# Reading a nanobody interface, swap by swap

The target is a coil containing protein from unclassified Caudoviricetes.

Target sequence: MDSQTLELAEAIQEWHKNKVDQLELVNEHSEAGIKLGDVEIEAGTDLHKGFKLGVFIALEQFKELPFSLERNESETQPTTK

Starting nanobody, numbered sequentially along the chain: EVQLQESGGGLVQAGGSLRLSCAASGRIHFYRGVGWFRQAPGKEREFVAEIAKPFGIEYYADSVKGRFTISRDNAKNTVYLQMNSLKPEDTAVYYCAADVRRKSGPYYWGQGTQVTVSS

This is the structural model for those sequences.
């Protein structure tokens, strides 16, 4: 992999890690009330549980990138799909 | 590194209001949010509120919900805590904290600002 492609892949990894970390904060505040714009979601309510579950489900779909720079795969380049 | 500077603390009568400011500088693009914690003498530091980067989601401890409002001015990299309907129980040193999710990394803390609520 040339150096420009490696730099781009590393930037995507860092960007993705930051996005995942930001969304995981929702689950780390599991007992805090949430306000988003005009929407208030009180802790301990079904709406609050549903919001956290929705964030969890979304994270499970997107928490891993479709490539890794740390993987030792024979004759493998980062996959573009 | 992130540097945080709190301001706006002081003495206020019960029922009054105060607005705390937290100006952030340095490498601020890696944190998930900025929050406020407080510590009264002889007590553990407790969470008050946090405003997160994605969508500006606000989190509040039950003890301050409805009375305190956290907000962010992205242009100034400053987070505010508007404290209304203050009670003597709100008396504490208030700390601004940058929330950096790392496996072994700490919050970045400000020096703290004293809030004293008299009856």

All structures and binding changes described here are computed predictions, not measurements.

## 1. How does F30Y/Y31Q/I57R compare with the start?

Predicted binding is weaker, so the start remains the template, the design on which the next variant is built. In it, the binder's Phe30 rests against target Glu14, Tyr31 grazes target Gln22, and Ile57 in the CDR2 loop packs against target Leu36. The variant cannot be placed reliably on the target. A charged arginine may be a poor neighbour for leucine, but any of the three swaps could be responsible.

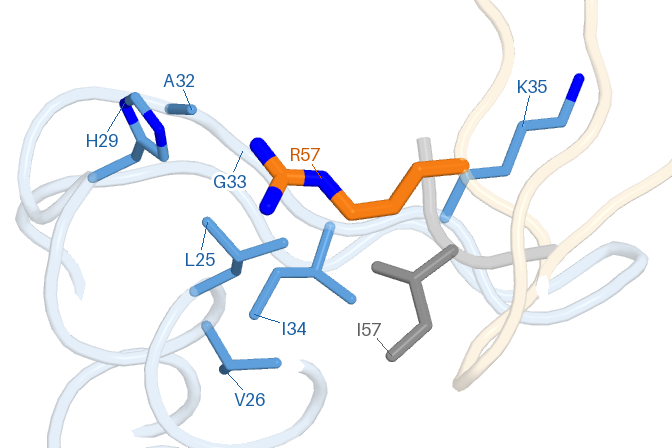
I57R, with the old side chain gray, the new one orange, and target residues including Ile34 and Lys35 blue. In every panel, a dashed line is a polar contact in that particular model; a bond that most other predictions lack is treated as absent in the text.

## 2. How is binding affected by A52D/I57V/R101D?

Negatively, in the prediction. In the template, Ala52 brushes target Leu25, Ile57 meets target Leu36, and Arg101 in CDR3 forms a salt bridge with target Glu28. No dependable complex emerges for the variant. One new aspartate would sit beside a leucine and the other would face a like charge, both plausible costs that this combination cannot separate.

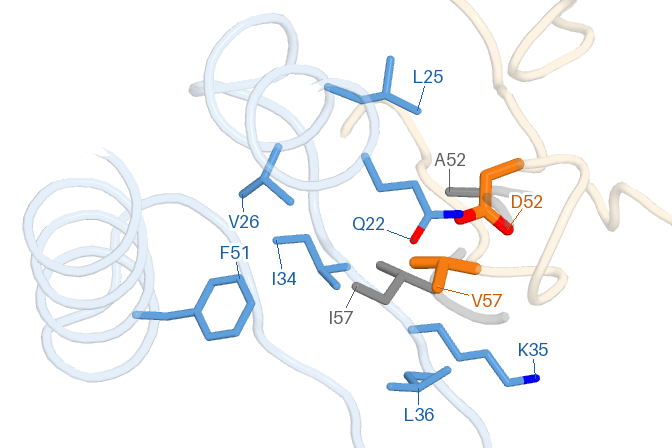
I57V and A52D, with target residues including Gln22, Leu25 and Leu36.

## 3. Which way does Y59N shift affinity?

Downward: predicted affinity drops. The binder's Tyr59, in CDR2, lies against target Leu25, Val26, His29, Ala32 and Ile34, a largely nonpolar patch spanning helix, loop and strand. Asparagine is probably too short and polar to cover it, and the variant's position becomes uncertain.

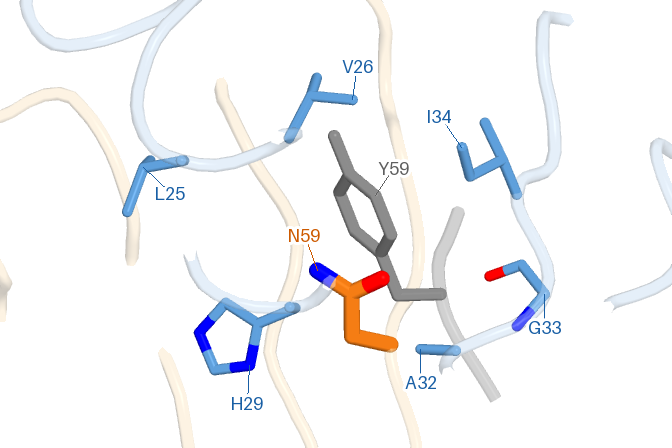
Y59N, with target residues including Leu25, Val26, His29 and Ile34.

## 4. How does Y59S compare with the template?

Binding is expected to be impaired. Serine has a hydroxyl, as tyrosine does, but lacks the ring that reaches target Leu25, Val26 and Ile34, and no clear binding mode results. Together, the two swaps suggest that binder position 59 needs a broad packing surface.

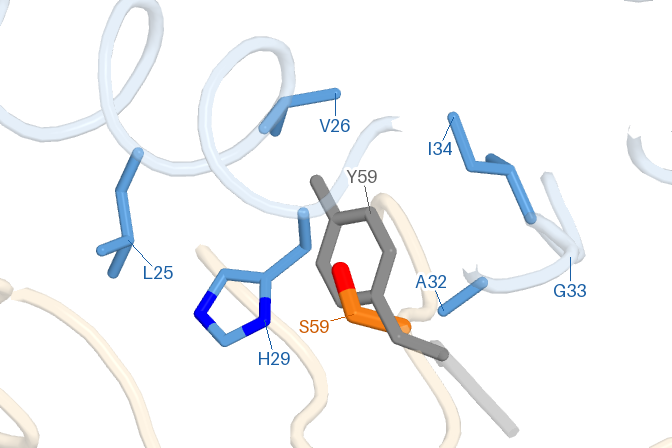
Y59S, with target residues including Leu25, Val26, His29 and Ile34.

## 5. What does R32N/E50Q/E58Y do to binding?

It weakens predicted binding. Arg32 in CDR1 lies along target Asp21, Gln22 and Leu25, hydrogen-bonds to the Asp21 backbone and pairs with Glu28. In CDR2, Glu50 touches target Leu25 and hydrogen-bonds to target His29, while Glu58 bonds backbone to backbone with target Lys35. The variant has no trustworthy placement. Losing arginine's reach and charge may matter, though all three swaps alter contact residues.

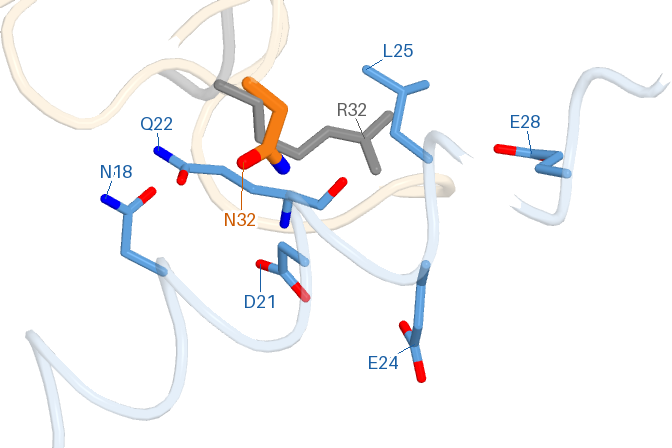
R32N, with target residues including Asp21, Gln22, Leu25 and Glu28.

## 6. Where does A52N move affinity?

Modelled affinity falls. Ala52 in CDR2 only skims target Leu25, yet with asparagine the complex is no longer well defined. There may be little room for a larger, polar group beside that leucine. A light contact does not always mark a position that is free to change.

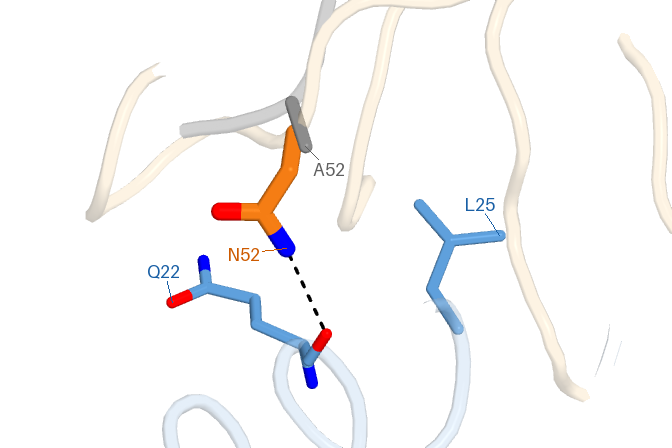
A52N beside target Gln22 and Leu25.

## 7. How does R101K fare against the template?

Predicted binding improves, and this variant becomes the template. Arg101 packs and forms a salt bridge with target Glu28, whereas Lys101 keeps the positive charge but finds no consistent partner. The binder's Phe30 also loses its contact with target Glu14. These contacts do not explain the gain.

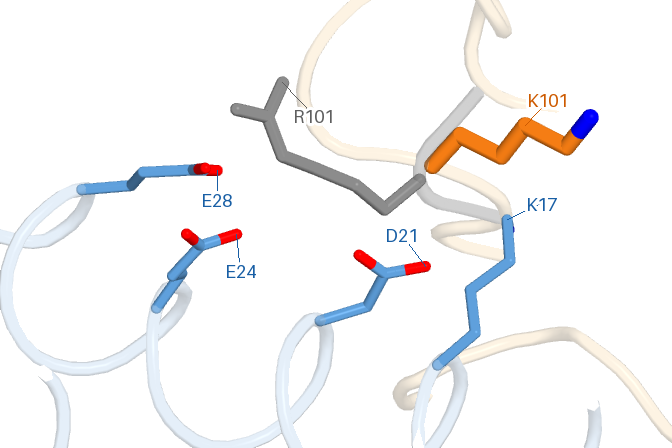
R101K, with target Lys17, Asp21, Glu24 and Glu28.

## 8. How does binding respond to I57V?

It is predicted to suffer. Valine is branched and hydrophobic like the binder's Ile57, but one carbon smaller, and the variant cannot be positioned with confidence. That carbon may be what lets the side chain pack properly against target Leu36.

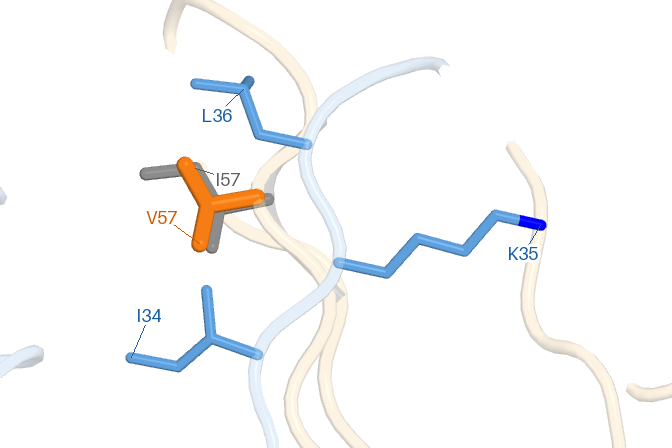
I57V beside target Ile34, Lys35 and Leu36.

## 9. In which direction does R32D push affinity?

Steeply downward, by the computation. The binder's Arg32 runs along the target helix and pairs with its Glu28. Aspartate is shorter and would bring a negative charge close to target Asp21 and Glu28. Repulsion and lost packing are reasonable explanations, although there is no reliable structure to check them against.

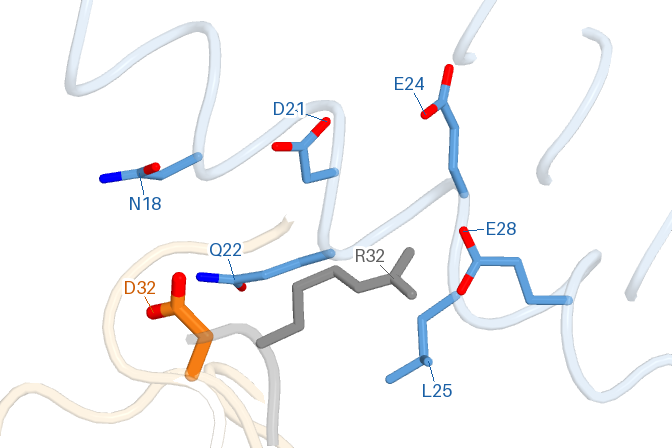
R32D, with target residues including Asp21, Glu24 and Glu28.

## 10. How does R32K/F55Y/E58T compare with the template?

Expected binding is much weaker, and the arrangement of the complex is uncertain. Lysine keeps Arg32's charge but lacks its flat guanidinium group, the partner of target Glu28. Phe55, lightly touching target Leu36, gains a hydroxyl, and Glu58, against target Lys35, becomes shorter and branched. Keeping the charge at position 32 does not protect this combination, but lysine cannot be blamed alone.

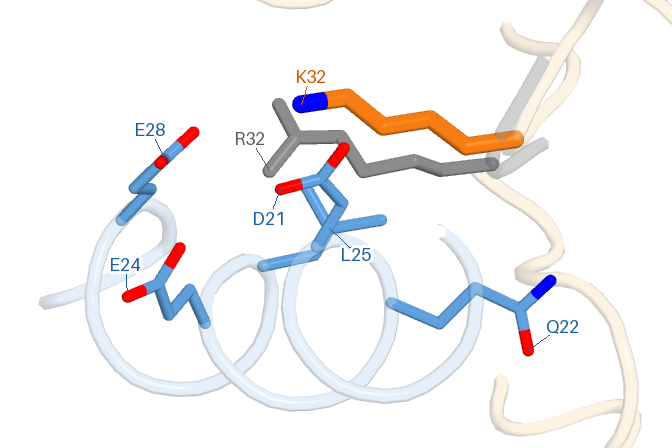
R32K laid onto the earlier design's pose, with target residues including Asp21, Leu25 and Glu28.

## 11. How is binding affected by R32G?

Very negatively, according to the prediction. Glycine removes the side chain that contacts target Asp21, Gln22, Leu25 and Glu28, and no convincing complex remains. Since glycine adds no repelling charge, losing arginine's contacts is probably costly in itself, perhaps compounded by a looser CDR1 loop.

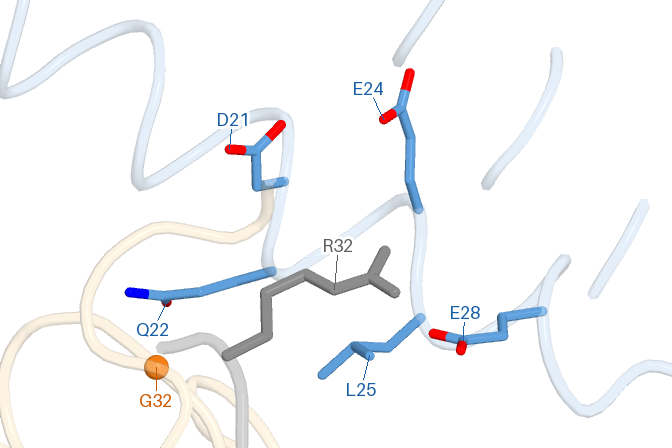
R32G, with target residues including Asp21, Gln22, Leu25 and Glu28.

## 12. Which way does P54A/G56V/I57V shift affinity?

Predicted affinity goes down. Within CDR2, Ala54 keeps proline's packing against target Gln22. Gly56 only grazes target Lys35, and Val56 extends that faint contact to Leu36 and Gly37. Val57 merely brushes target Leu36, where isoleucine packs. That fits the loss with I57V alone, although the other swaps may contribute.

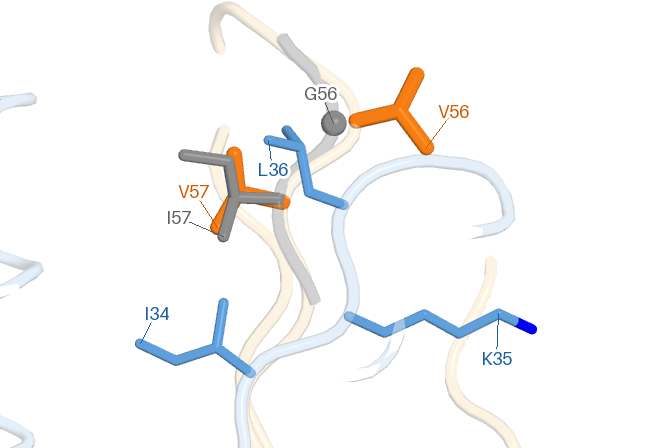
I57V and G56V beside target Ile34, Lys35 and Leu36.

## 13. How does F55W/I57S/K101W fare against the template?

Modelled binding is severely impaired. In the template, Phe55 skims target Leu36, Ile57 packs against it, and Lys101 has no regular partner. The variant finds no settled position. Serine removes hydrophobic bulk, while the tryptophans add size and, at position 101, erase a positive charge. Their separate effects are unknown.

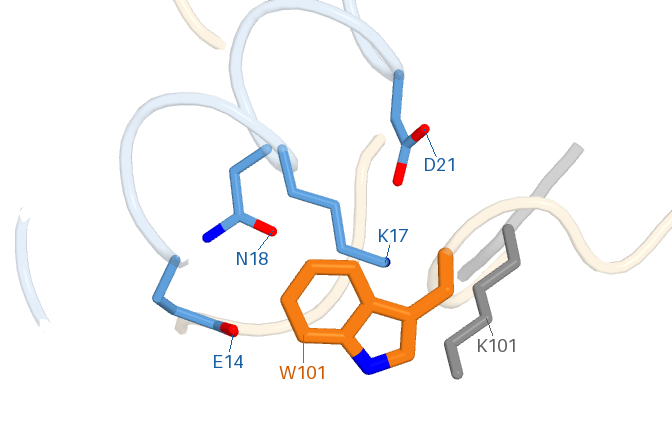
K101W laid onto the earlier design's pose, with target Glu14, Lys17, Asn18 and Asp21.

## 14. What does P54E do to binding?

It greatly strengthens predicted binding, and joins R101K in the template. Pro54 simply packs against target Gln22. Glu54 keeps that contact, adds a backbone hydrogen bond to Gln22 and forms a salt bridge with target Lys19. The gain plausibly comes from both the complementary charge and the backbone NH that proline lacks.

Other binder contacts shift too. Arg32 gains a backbone hydrogen bond to target Gln22, while losing its packing there and its bond to the target's Asp21 backbone. Tyr59 gains a hydrogen bond to the backbone of target Val26, and Glu50 loses packing against target His29.

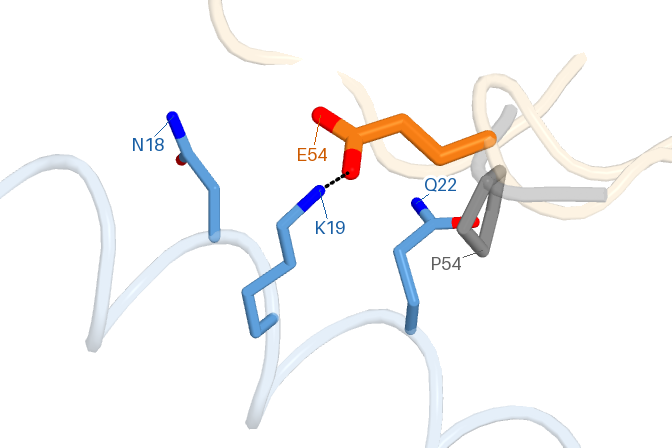
P54E beside target Asn18, Lys19 and Gln22.

## 15. Where does R102G move affinity?

In neither direction: predicted affinity is about the same, and the template stays. Neither arginine nor glycine at this CDR3 position makes lasting contact with the target, which probably explains why so drastic a swap is tolerated.

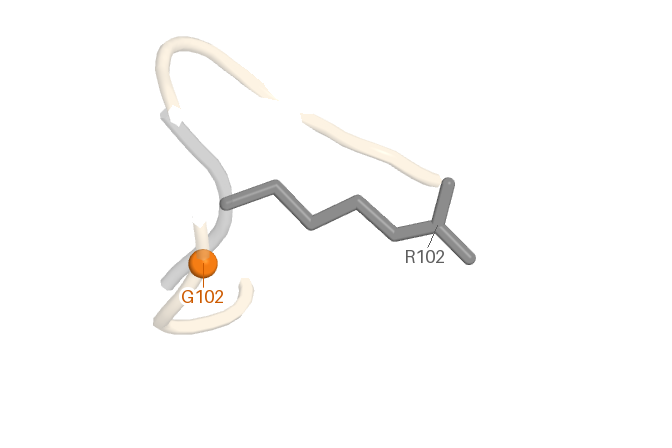
R102G, with no target residue close enough to be drawn.

## 16. How does E54Q compare with the template?

Binding is predicted to weaken. The binder's Gln54 retains the packing and backbone hydrogen bond with target Gln22, but the salt bridge to target Lys19 becomes an ordinary hydrogen bond. Because the two side chains are nearly the same shape, this suggests that the negative charge itself matters.

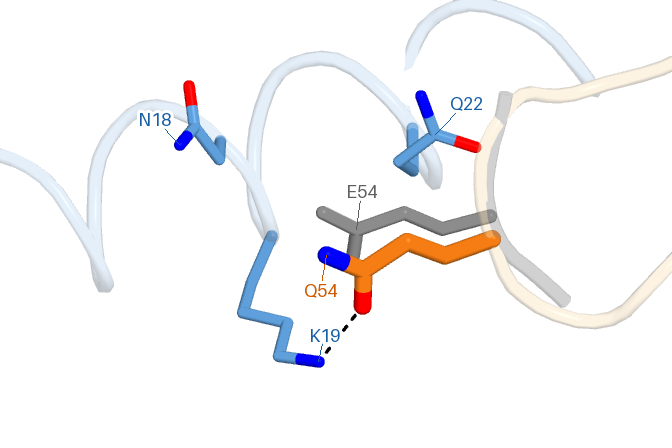
E54Q beside target Asn18, Lys19 and Gln22.

## 17. How does binding respond to D99N?

Hardly at all in the prediction, so the swap is not kept. Aspartate and asparagine at this CDR3 position both just graze target Leu25, and the binder's Glu50 regains packing against target His29. Unlike Glu54, Asp99 has no salt bridge with the target to lose.

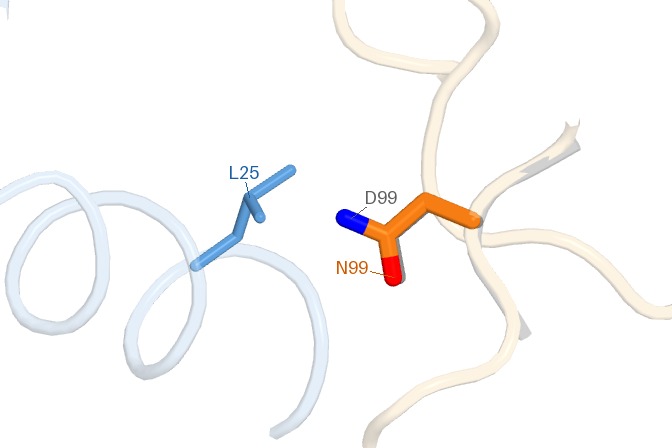
D99N beside target Leu25.

## 18. Which way does G56P/R102G/S104L shift affinity?

Upward: predicted affinity rises, and all three swaps enter the template. Where Gly56 only brushes target Lys35, Pro56 makes a backbone-to-backbone hydrogen bond with target Gly37, perhaps because its ring holds CDR2 in a suitable shape. In CDR3, Leu104 packs against target Glu28, whereas serine has no persistent contact. Position 102 still has no partner.

The binder's Phe55 also gains packing against target Lys19 and a backbone hydrogen bond to target Gln22, while Arg32 trades its own bond to Gln22 for packing. R102G alone is neutral, which points toward the other two swaps without separating them.

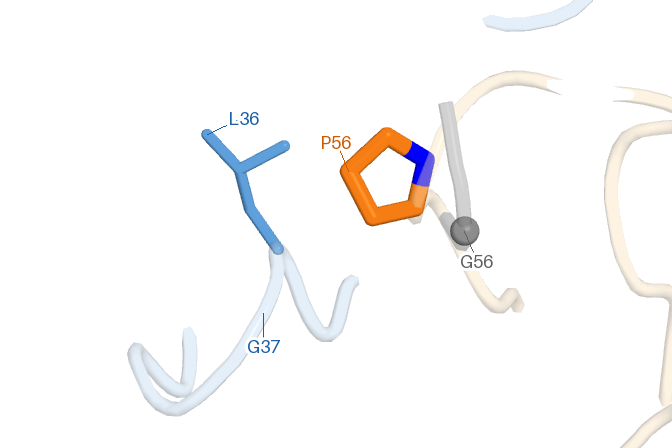
G56P beside target Leu36 and Gly37.

## What does this target want from a binder?

The best design carries P54E/G56P/R101K/R102G/S104L. Its interface is confidently modelled, and its predicted binding is far better than that of the start.

Final sequence: EVQLQESGGGLVQAGGSLRLSCAASGRIHFYRGVGWFRQAPGKEREFVAEIAKEFPIEYYADSVKGRFTISRDNAKNTVYLQMNSLKPEDTAVYYCAADVKGKLGPYYWGQGTQVTVSS

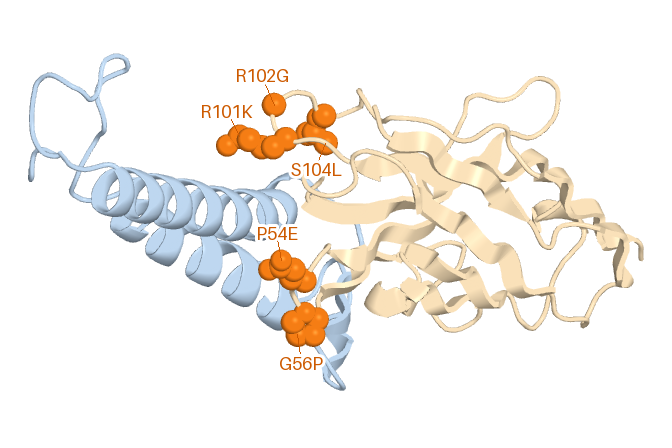
The whole final complex, with the target pale blue, the binder pale orange and side chains that differ from the start as orange spheres.

The predictions favor matching the charges along the target helix. Binder position 32 wants arginine, which lies along target Asp21, Gln22 and Leu25 and pairs with Glu28. Position 54 wants glutamate, which pairs with target Lys19 and, in the final complex, also hydrogen-bonds to target Asn18. Lysine is preferred over arginine at 101 and ends up forming salt bridges with target Asp21 and Glu24, though these are not evident when it is first introduced.

They also favor full-sized packing residues: Tyr59 over target Leu25, Val26, His29 and Ile34, and Ile57 against target Leu36. The backbones of binder Pro56, Glu58 and Tyr60 bond to target Gly37, Lys35 and Gly33, respectively, lining the binder up with the target strand. Around this core, binder Phe47 and Glu50 meet target His29, Phe55 covers target Lys19, Gln22 and Leu23, and Leu104 rests on target Glu28.

The predictions disfavor aspartate or glycine at binder position 32, smaller side chains at 57 or 59, asparagine in place of the small Ala52, and a neutral replacement for Glu54. The charges at 99 and 102 appear dispensable.